# Designing a nanobody against a Geodermatophilus anti-anti-sigma factor

The target is an anti-anti-sigma factor from Geodermatophilus, or possibly one domain of it.

Target sequence: MTRSPVPPHPPGAVWLEPGNGGVVLHLRGEVDAATVARWEQDRPSTGTDGTAQGVVVAVDASAAAFLNSTGVALLVRETDAHRRAGGRPELRNPSRAVLQVLRLTGMAGLFDVVTD

Starting nanobody, numbered sequentially along its chain: EVQLQASGGGLVQAGGSLRLSCAASGRTSRLAFMAWFRQAPGKEREFVTAIDLIFGDTSYTDSVKGRFTISRDNAKNTVYLEMNSLKPEDTAVYYCATTTNLDIIDSRLESAYDYWGQGTQVTVSS

Co-folded model of the target and the binder:
């Protein structure tokens, strides 16, 4: 059985960085099912120390070109803990395309949109 | 809660100009769109123009394109409507409106807006 073809280019990326009061979810490029699957495969174990878990308080979308429904689901899922705790996750520097997908799915209001 | 104050209306001769202002106060940090609607005597209120407060994109009803310009201040709490080449058909009470709803799809609909000003009268004489 042949392996699935390698994509012609890495289409997108998702990663976490420390931020004020939690962690920031960063997006780059096309955030679709393949991007989400790669990120979940590459995630560090949450049990490496007692401080590995962090609440996602913001999404940095400044380098994201595209989201599909899987990308939207990732954003909503990963920020849900902050919302449940009474916070409002920031969505930082979304492109017009990214914000429009969130509007079309009815999910834009789950975030505080912040631009420079 | 957001409060809107529209001002700048008045009486002007056809061909003249006016500048309307709409100042928002209260919880203004999350405003998504601001718009102007107008209602002439005996007619239904109609869309005039809107601005997306995040990206600055504007839209206009056809009858005012090229004559009216919407703009916003740097703090995004105030919008302006520059009205040039005014016609008697532009006579109306002008209402500003805003919303905090980032999920609206059609900024031309009255139902998209949650907060409304009291209006300012514009009268264009021939």
């Amino acid at each position: 059985m042949t392996r699935s073809p390698v994509p012609p280019h890495p289409p997108g990326a998702v990663w976490l960085e420390p931020g004020n009061g939690g962690v920031v979810l960063h997006l780059r490029g096309e955030v679709d099912a393949a991007t989400v699957a790669r990120w979940e495969q590459d995630r560090p174990s949450t049990g490496t120390d007692g401080t590995a878990q962090g609440v996602v308080v913001a999404v940095d979308a400044s380098a994201a070109a595209f989201l599909n429904s899987t990308g939207v689901a990732l954003l909503v899922r990963e920020t849900d803990a902050h919302r449940r705790a009474g916070g409002r996750p920031e969505l930082r520097n979304p492109s017009r395309a990214v914000l429009q997908v969130l509007r079309l799915t009815g999910m834009a209001g789950l975030f505080d949109v912040v631009t420079d | 809660e957001v409060q809107l104050q529209a001002s700048g209306g008045g009486l002007v001769q056809a061909g003249g100009s006016l500048r309307l202002s709409c100042a928002a106060s209260g919880r203004t940090s999350r405003l998504a769109f601001m718009a102007w609607f107008r209602q002439a005597p005996g007619k239904e209120r109609e869309f005039v123009t809107a601005i997306d407060l995040i990206f600055g994109d504007t839209s206009y009803t056809d009858s005012v394109k090229g004559r009216f310009t919407i703009s916003r201040d740097n703090a995004k709490n105030t919008v302006y409507l520059e009205m040039n080449s005014l016609k008697p058909e532009d006579t109306a009470v002008y209402y500003c409106a805003t919303t905090t709803n980032l999920d609206i799809i059609d900024s031309r609909l009255e139902s998209a807006y949650d907060y409304w000003g009291q209006g300012t009268q514009v009268t264009v004489s021939s």

All structures and binding effects here are computed predictions, and none comes from an experiment.

## The CDR2 and CDR1 loops

For the F55L/S107P mutant, predicted affinity rises relative to the starting nanobody. In CDR2, Phe55 lies against the target's Ser95, Arg96 and Leu99, and the smaller leucine keeps the last two contacts. Position 107, in CDR3, has no lasting contact as serine or proline. Leucine may fit more comfortably, or proline may stiffen the loop, but their effects cannot be separated. This mutant becomes the working design.

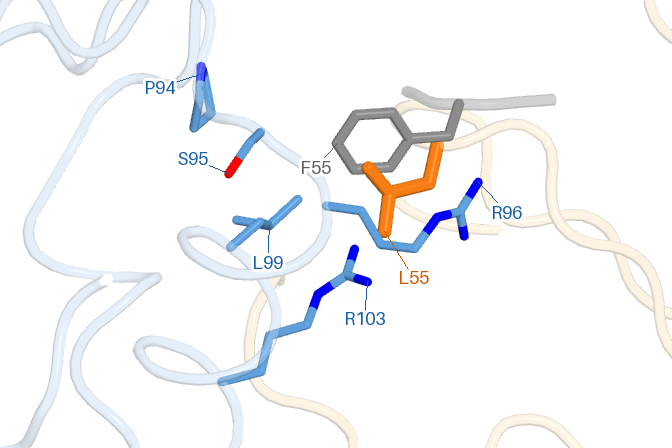
F55L near the target's Ser95, Arg96 and Leu99, with the old side chain in gray, the new one in orange and target residues in blue. Only one of the repeated predictions is pictured each time, with dashes for its possible hydrogen bonds; the text follows the consensus of the predictions, so the two can differ.

With D52T, predicted binding comes out much weaker than for the working design. Asp52 in CDR2 forms a salt bridge with the target's Arg103, a charge pairing that neutral threonine cannot offer. The mutant cannot be placed reliably on the target, which suggests that the bridge helps position the nanobody.

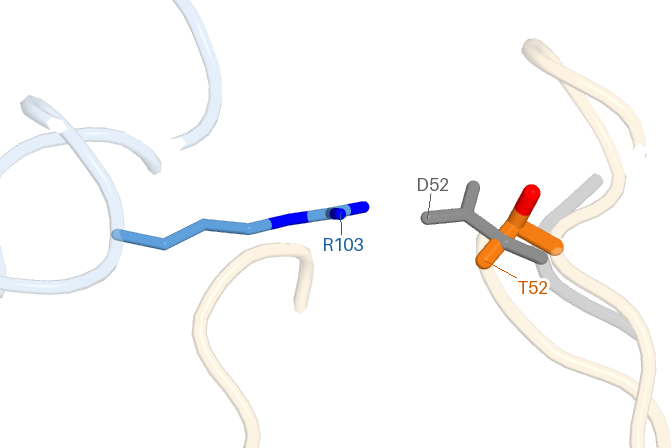
D52T and the target's Arg103, with the mutant superimposed on the earlier design's pose.

For this binder, R30Y is predicted to hinder binding. Arg30 in CDR1 forms a salt bridge with the target's Asp112 while resting against the like-charged Arg88. Tyrosine still touches Asp112 but loses both the bridge and the Arg88 contact. The attraction apparently outweighs any repulsion between the arginines, and Arg30 stays.

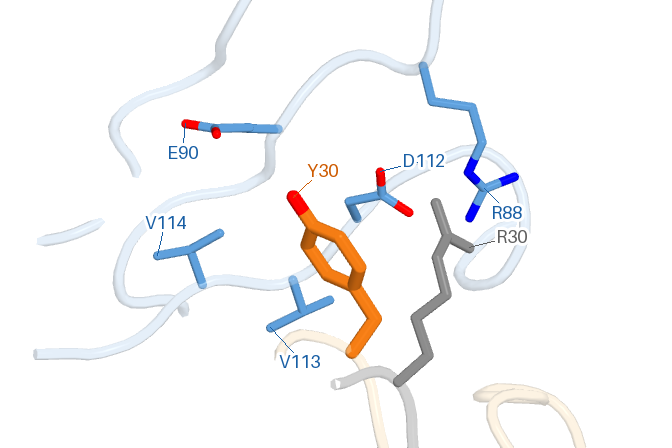
R30Y with the target's Arg88, Asp112 and neighboring residues.

The L55Y mutant's engagement with the target is expected to fade. Tyrosine keeps leucine's contacts with the target's Arg96 and Leu99 and adds hydrogen bonds to the backbone of Pro94 and Ser95. These contacts do not explain the decline, although accommodating a large ring could cost more than the new bonds return.

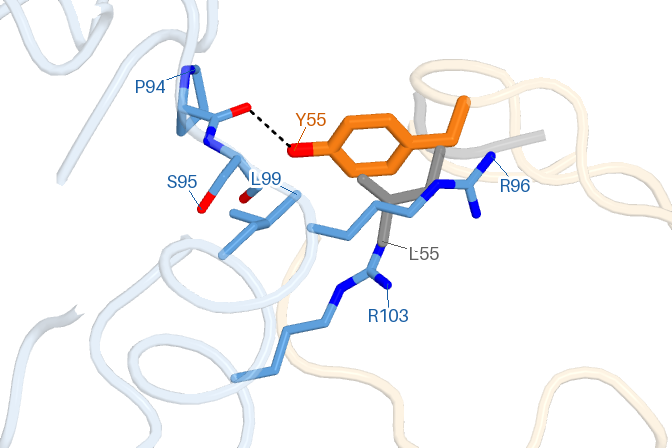
L55Y beside the target's Pro94, Ser95, Arg96 and Leu99.

Against the target, D52L makes for a worse predicted binder. Leucine gives up the salt bridge to the target's Arg103 and finds no lasting partner. Nearby, the nanobody's Phe33 also loses Arg103, while its Ile54 leaves the target's Leu99 and picks up Thr115. Removing the charge seems to unsettle the surrounding contacts, so Asp52 is kept.

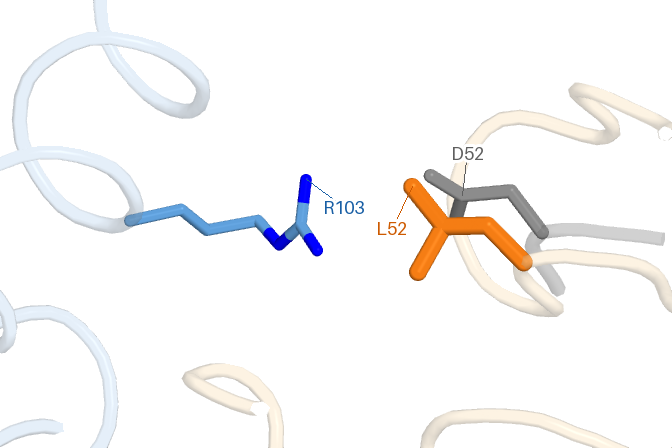
D52L next to the target's Arg103.

## The CDR3 loop

For the L109P mutant, modelled affinity rises above that of the working design. Neither leucine nor proline at this CDR3 position stays in contact with the target, but the nanobody's Ile105 now settles against the target's Arg103 and Leu104. Proline restricts backbone motion, so it may favor a loop shape that presents Ile105 to the surface. L109P joins F55L/S107P in the working design.

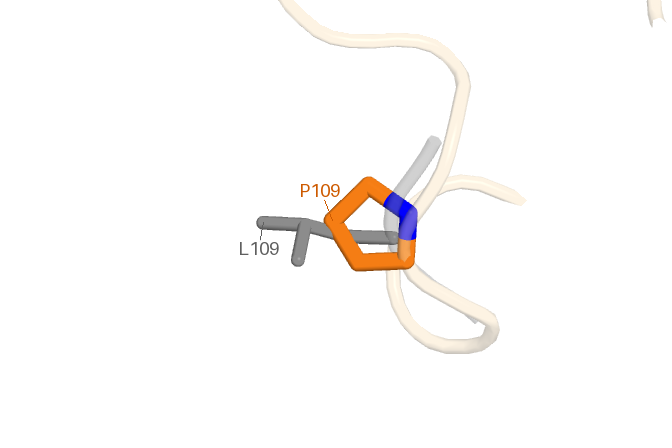
L109P, with no target residue near enough to be drawn.

With D103E/I104M, computed binding comes out far weaker. The nanobody's Asp103 sits against the target's Gly106 and Ala108 and hydrogen bonds to the backbone of Met107, Ala108 and Gly109. Its neighbor Ile104 only grazes the target's Arg103. The mutant has no dependable binding orientation. Lengthening the closely engaged aspartate is the likelier cause, though this pair alone cannot show that.

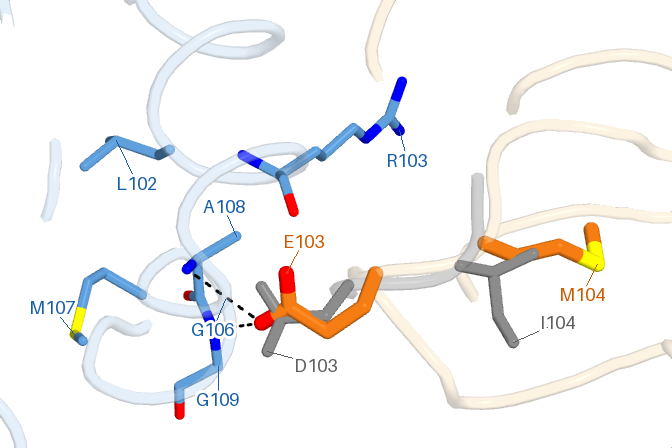
D103E/I104M with the target's Arg103, Gly106, Met107, Ala108 and Gly109.

For this binder, D103Y/I105W is predicted to hinder binding severely. Large aromatic rings replace both the backbone-binding Asp103 and Ile105, which rests on the target's Arg103 and Leu104. No trustworthy complex emerges. Either ring might crowd the interface, and the working design keeps both original residues.

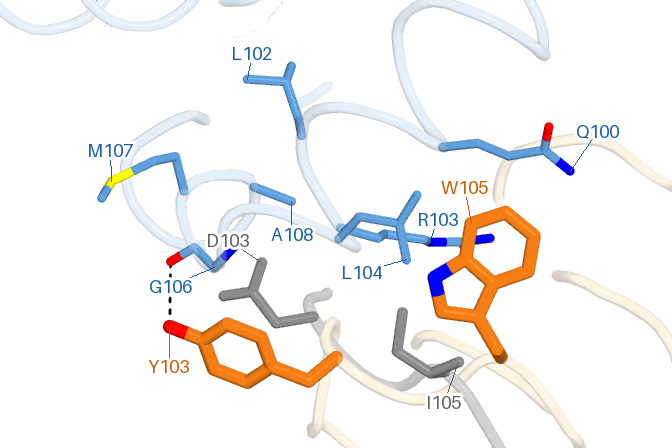
D103Y/I105W near the target's Arg103, Leu104, Gly106 and Ala108.

## Contacts with the target's backbone

The L55H mutant's engagement with the target is expected to intensify. Like leucine, histidine lies against the target's Arg96 and Leu99. It also hydrogen bonds to the backbone of Pro94, and a backbone hydrogen bond links it to Arg96. Tyrosine added hydrogen bonds here too yet fared worse than leucine, so histidine's advantage may lie in offering polar atoms on a smaller ring. His55 enters the working design alongside both prolines.

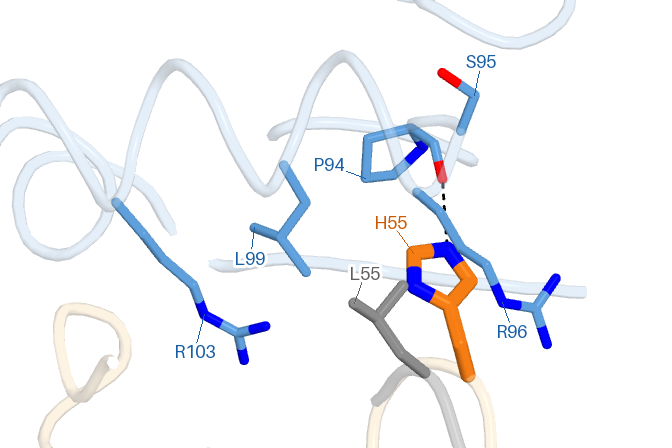
L55H among the target's Pro94, Ser95, Arg96 and Leu99.

Against the target, D103L makes for a far worse predicted binder, whose position on the surface is uncertain. Leucine branches like aspartate, but its side chain cannot hydrogen bond. It therefore has little to offer the polar backbone of the target's Met107, Ala108 and Gly109, which probably accounts for the loss.

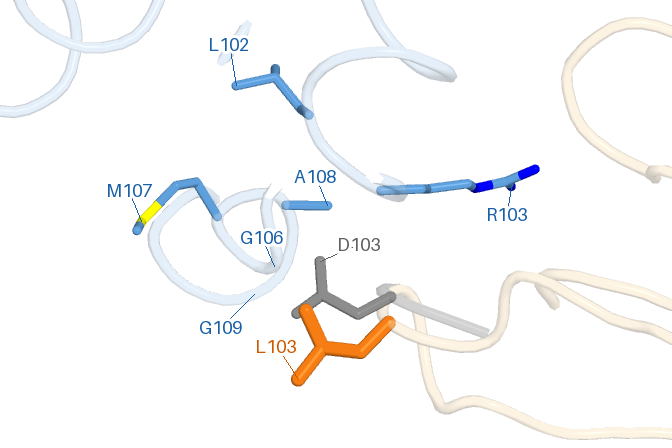
D103L facing the target's Gly106, Met107, Ala108 and Gly109.

For the D103E mutant, predicted affinity falls steeply. Glutamate retains the charge, the contacts with the target's Gly106 and Ala108, and the hydrogen bonds to Ala108 and Gly109, losing only the bond to Met107. That is little change for so large a drop, and the extra methylene may strain the fit. D103E is thus enough to cause a large predicted loss without I104M.

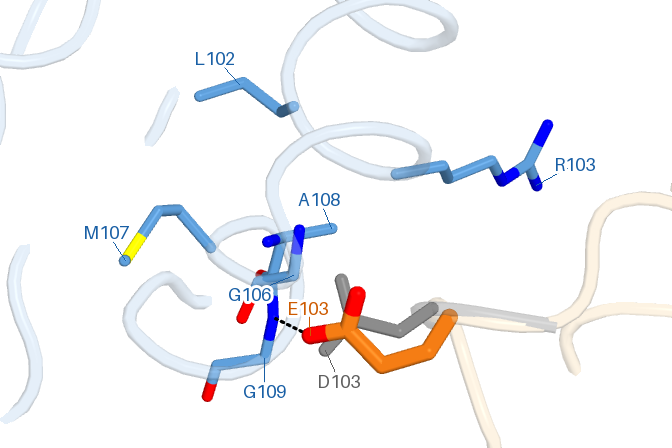
D103E alongside the target's Gly106, Met107, Ala108 and Gly109.

## Around the target's Asp112, Arg103 and Ala108

With R30L, modelled binding comes out much weaker than for the working design. Leucine touches the target's Asp112 but loses arginine's salt bridge to it, along with the Arg88 contact. Tyrosine behaved similarly, so simply occupying this spot seems a poor substitute for a positive charge.

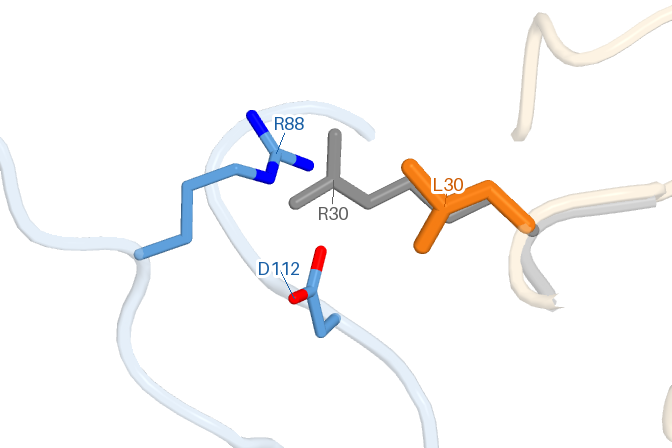
R30L with the target's Arg88 and Asp112.

For this binder, D52G/H55Y is predicted to hinder binding greatly. Glycine removes the salt bridge to the target's Arg103. Tyrosine keeps touching Arg96 and Leu99 and bonds to the backbone of Pro94 and Ser95, but lacks histidine's backbone bond with Arg96. The nanobody's Phe33 also loses Arg103, and its Asp57 loses a salt bridge to Arg96. Earlier mutants cast suspicion on both mutations, but their shares are unknown.

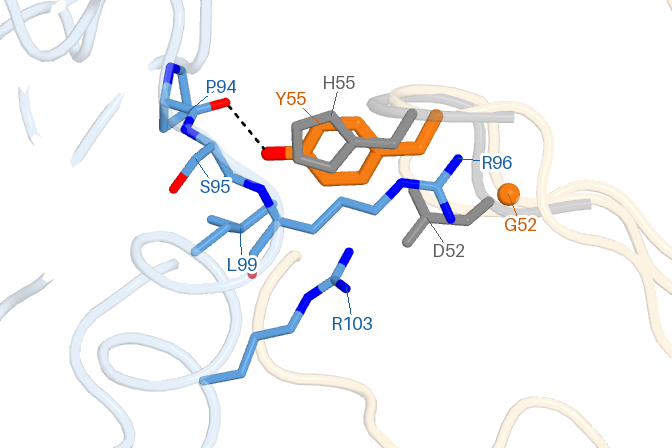
D52G/H55Y near the target's Pro94, Ser95, Arg96, Leu99 and Arg103.

The L102D mutant's engagement with the target is expected to fade sharply. The nanobody's Leu102, in CDR3, nestles against the target's Ala108 and makes a backbone hydrogen bond with Arg103. With aspartate, no reliable placement is found. A backbone bond needs no particular side chain, so the likelier problem is putting a charge against a nonpolar surface.

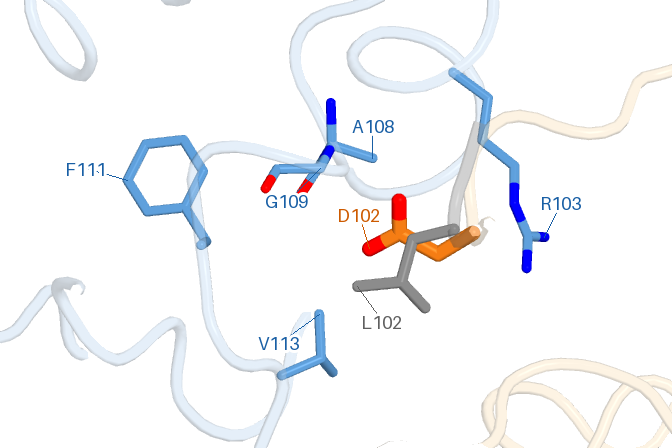
L102D superimposed on the earlier design's pose, near the target's Arg103, Ala108, Phe111 and Val113.

Against the target, D103N makes for an essentially unchanged binder in the predictions. Asparagine hydrogen bonds to the backbone of the target's Gly106, Ala108 and Gly109 and still touches Gly106, while giving up the Met107 bond and the close fit against Ala108. Because neutral asparagine is tolerated and the longer glutamate is not, length and hydrogen bonding appear to matter more than charge. The working design keeps Asp103.

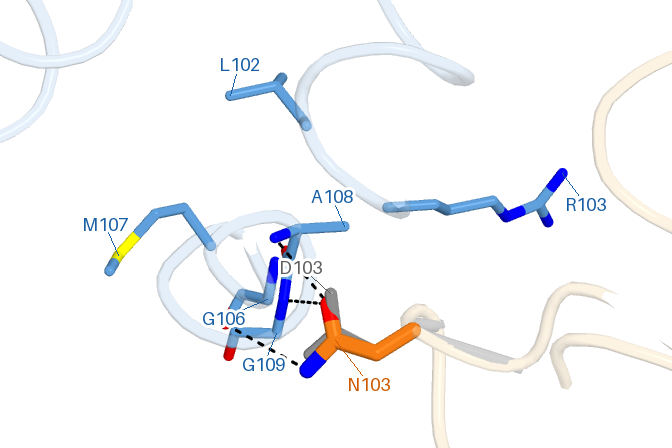
D103N beside the target's Gly106, Met107, Ala108 and Gly109.

## The whole interface

The best design overall carries F55H/S107P/L109P. It is predicted to bind far better than the starting nanobody, and its interface is modelled with confidence.

Final sequence: EVQLQASGGGLVQAGGSLRLSCAASGRTSRLAFMAWFRQAPGKEREFVTAIDLIHGDTSYTDSVKGRFTISRDNAKNTVYLEMNSLKPEDTAVYYCATTTNLDIIDPRPESAYDYWGQGTQVTVSS

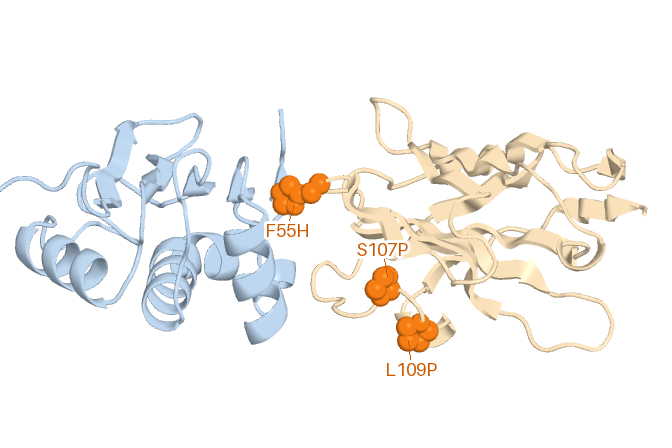
The final complex, with the target in pale blue, the nanobody in pale orange and side chains that differ from the start as orange spheres.

The predictions favor a nanobody that pairs with the target's charges, using Arg30 for Asp112 and Asp52 for Arg103. Asp57 also bridges to the target's Arg96, and framework Lys76 hydrogen bonds to Thr115, though neither was varied. The target's backbone from Gly106 to Gly109 favors a short polar partner, aspartate or asparagine, at nanobody position 103. At position 55, compact histidine suits the target's Pro94, Arg96 and Leu99.

The nanobody's Phe33, Ile54, Leu102 and Ile105 supply the surrounding nonpolar contacts. Proline is favored at its position 109, probably for loop shape, while Pro107 was never tested alone. The predictions argue against removing the charge at nanobody positions 30 or 52, introducing aspartate at 102, using tyrosine at 55, or placing a longer or nonpolar side chain at 103.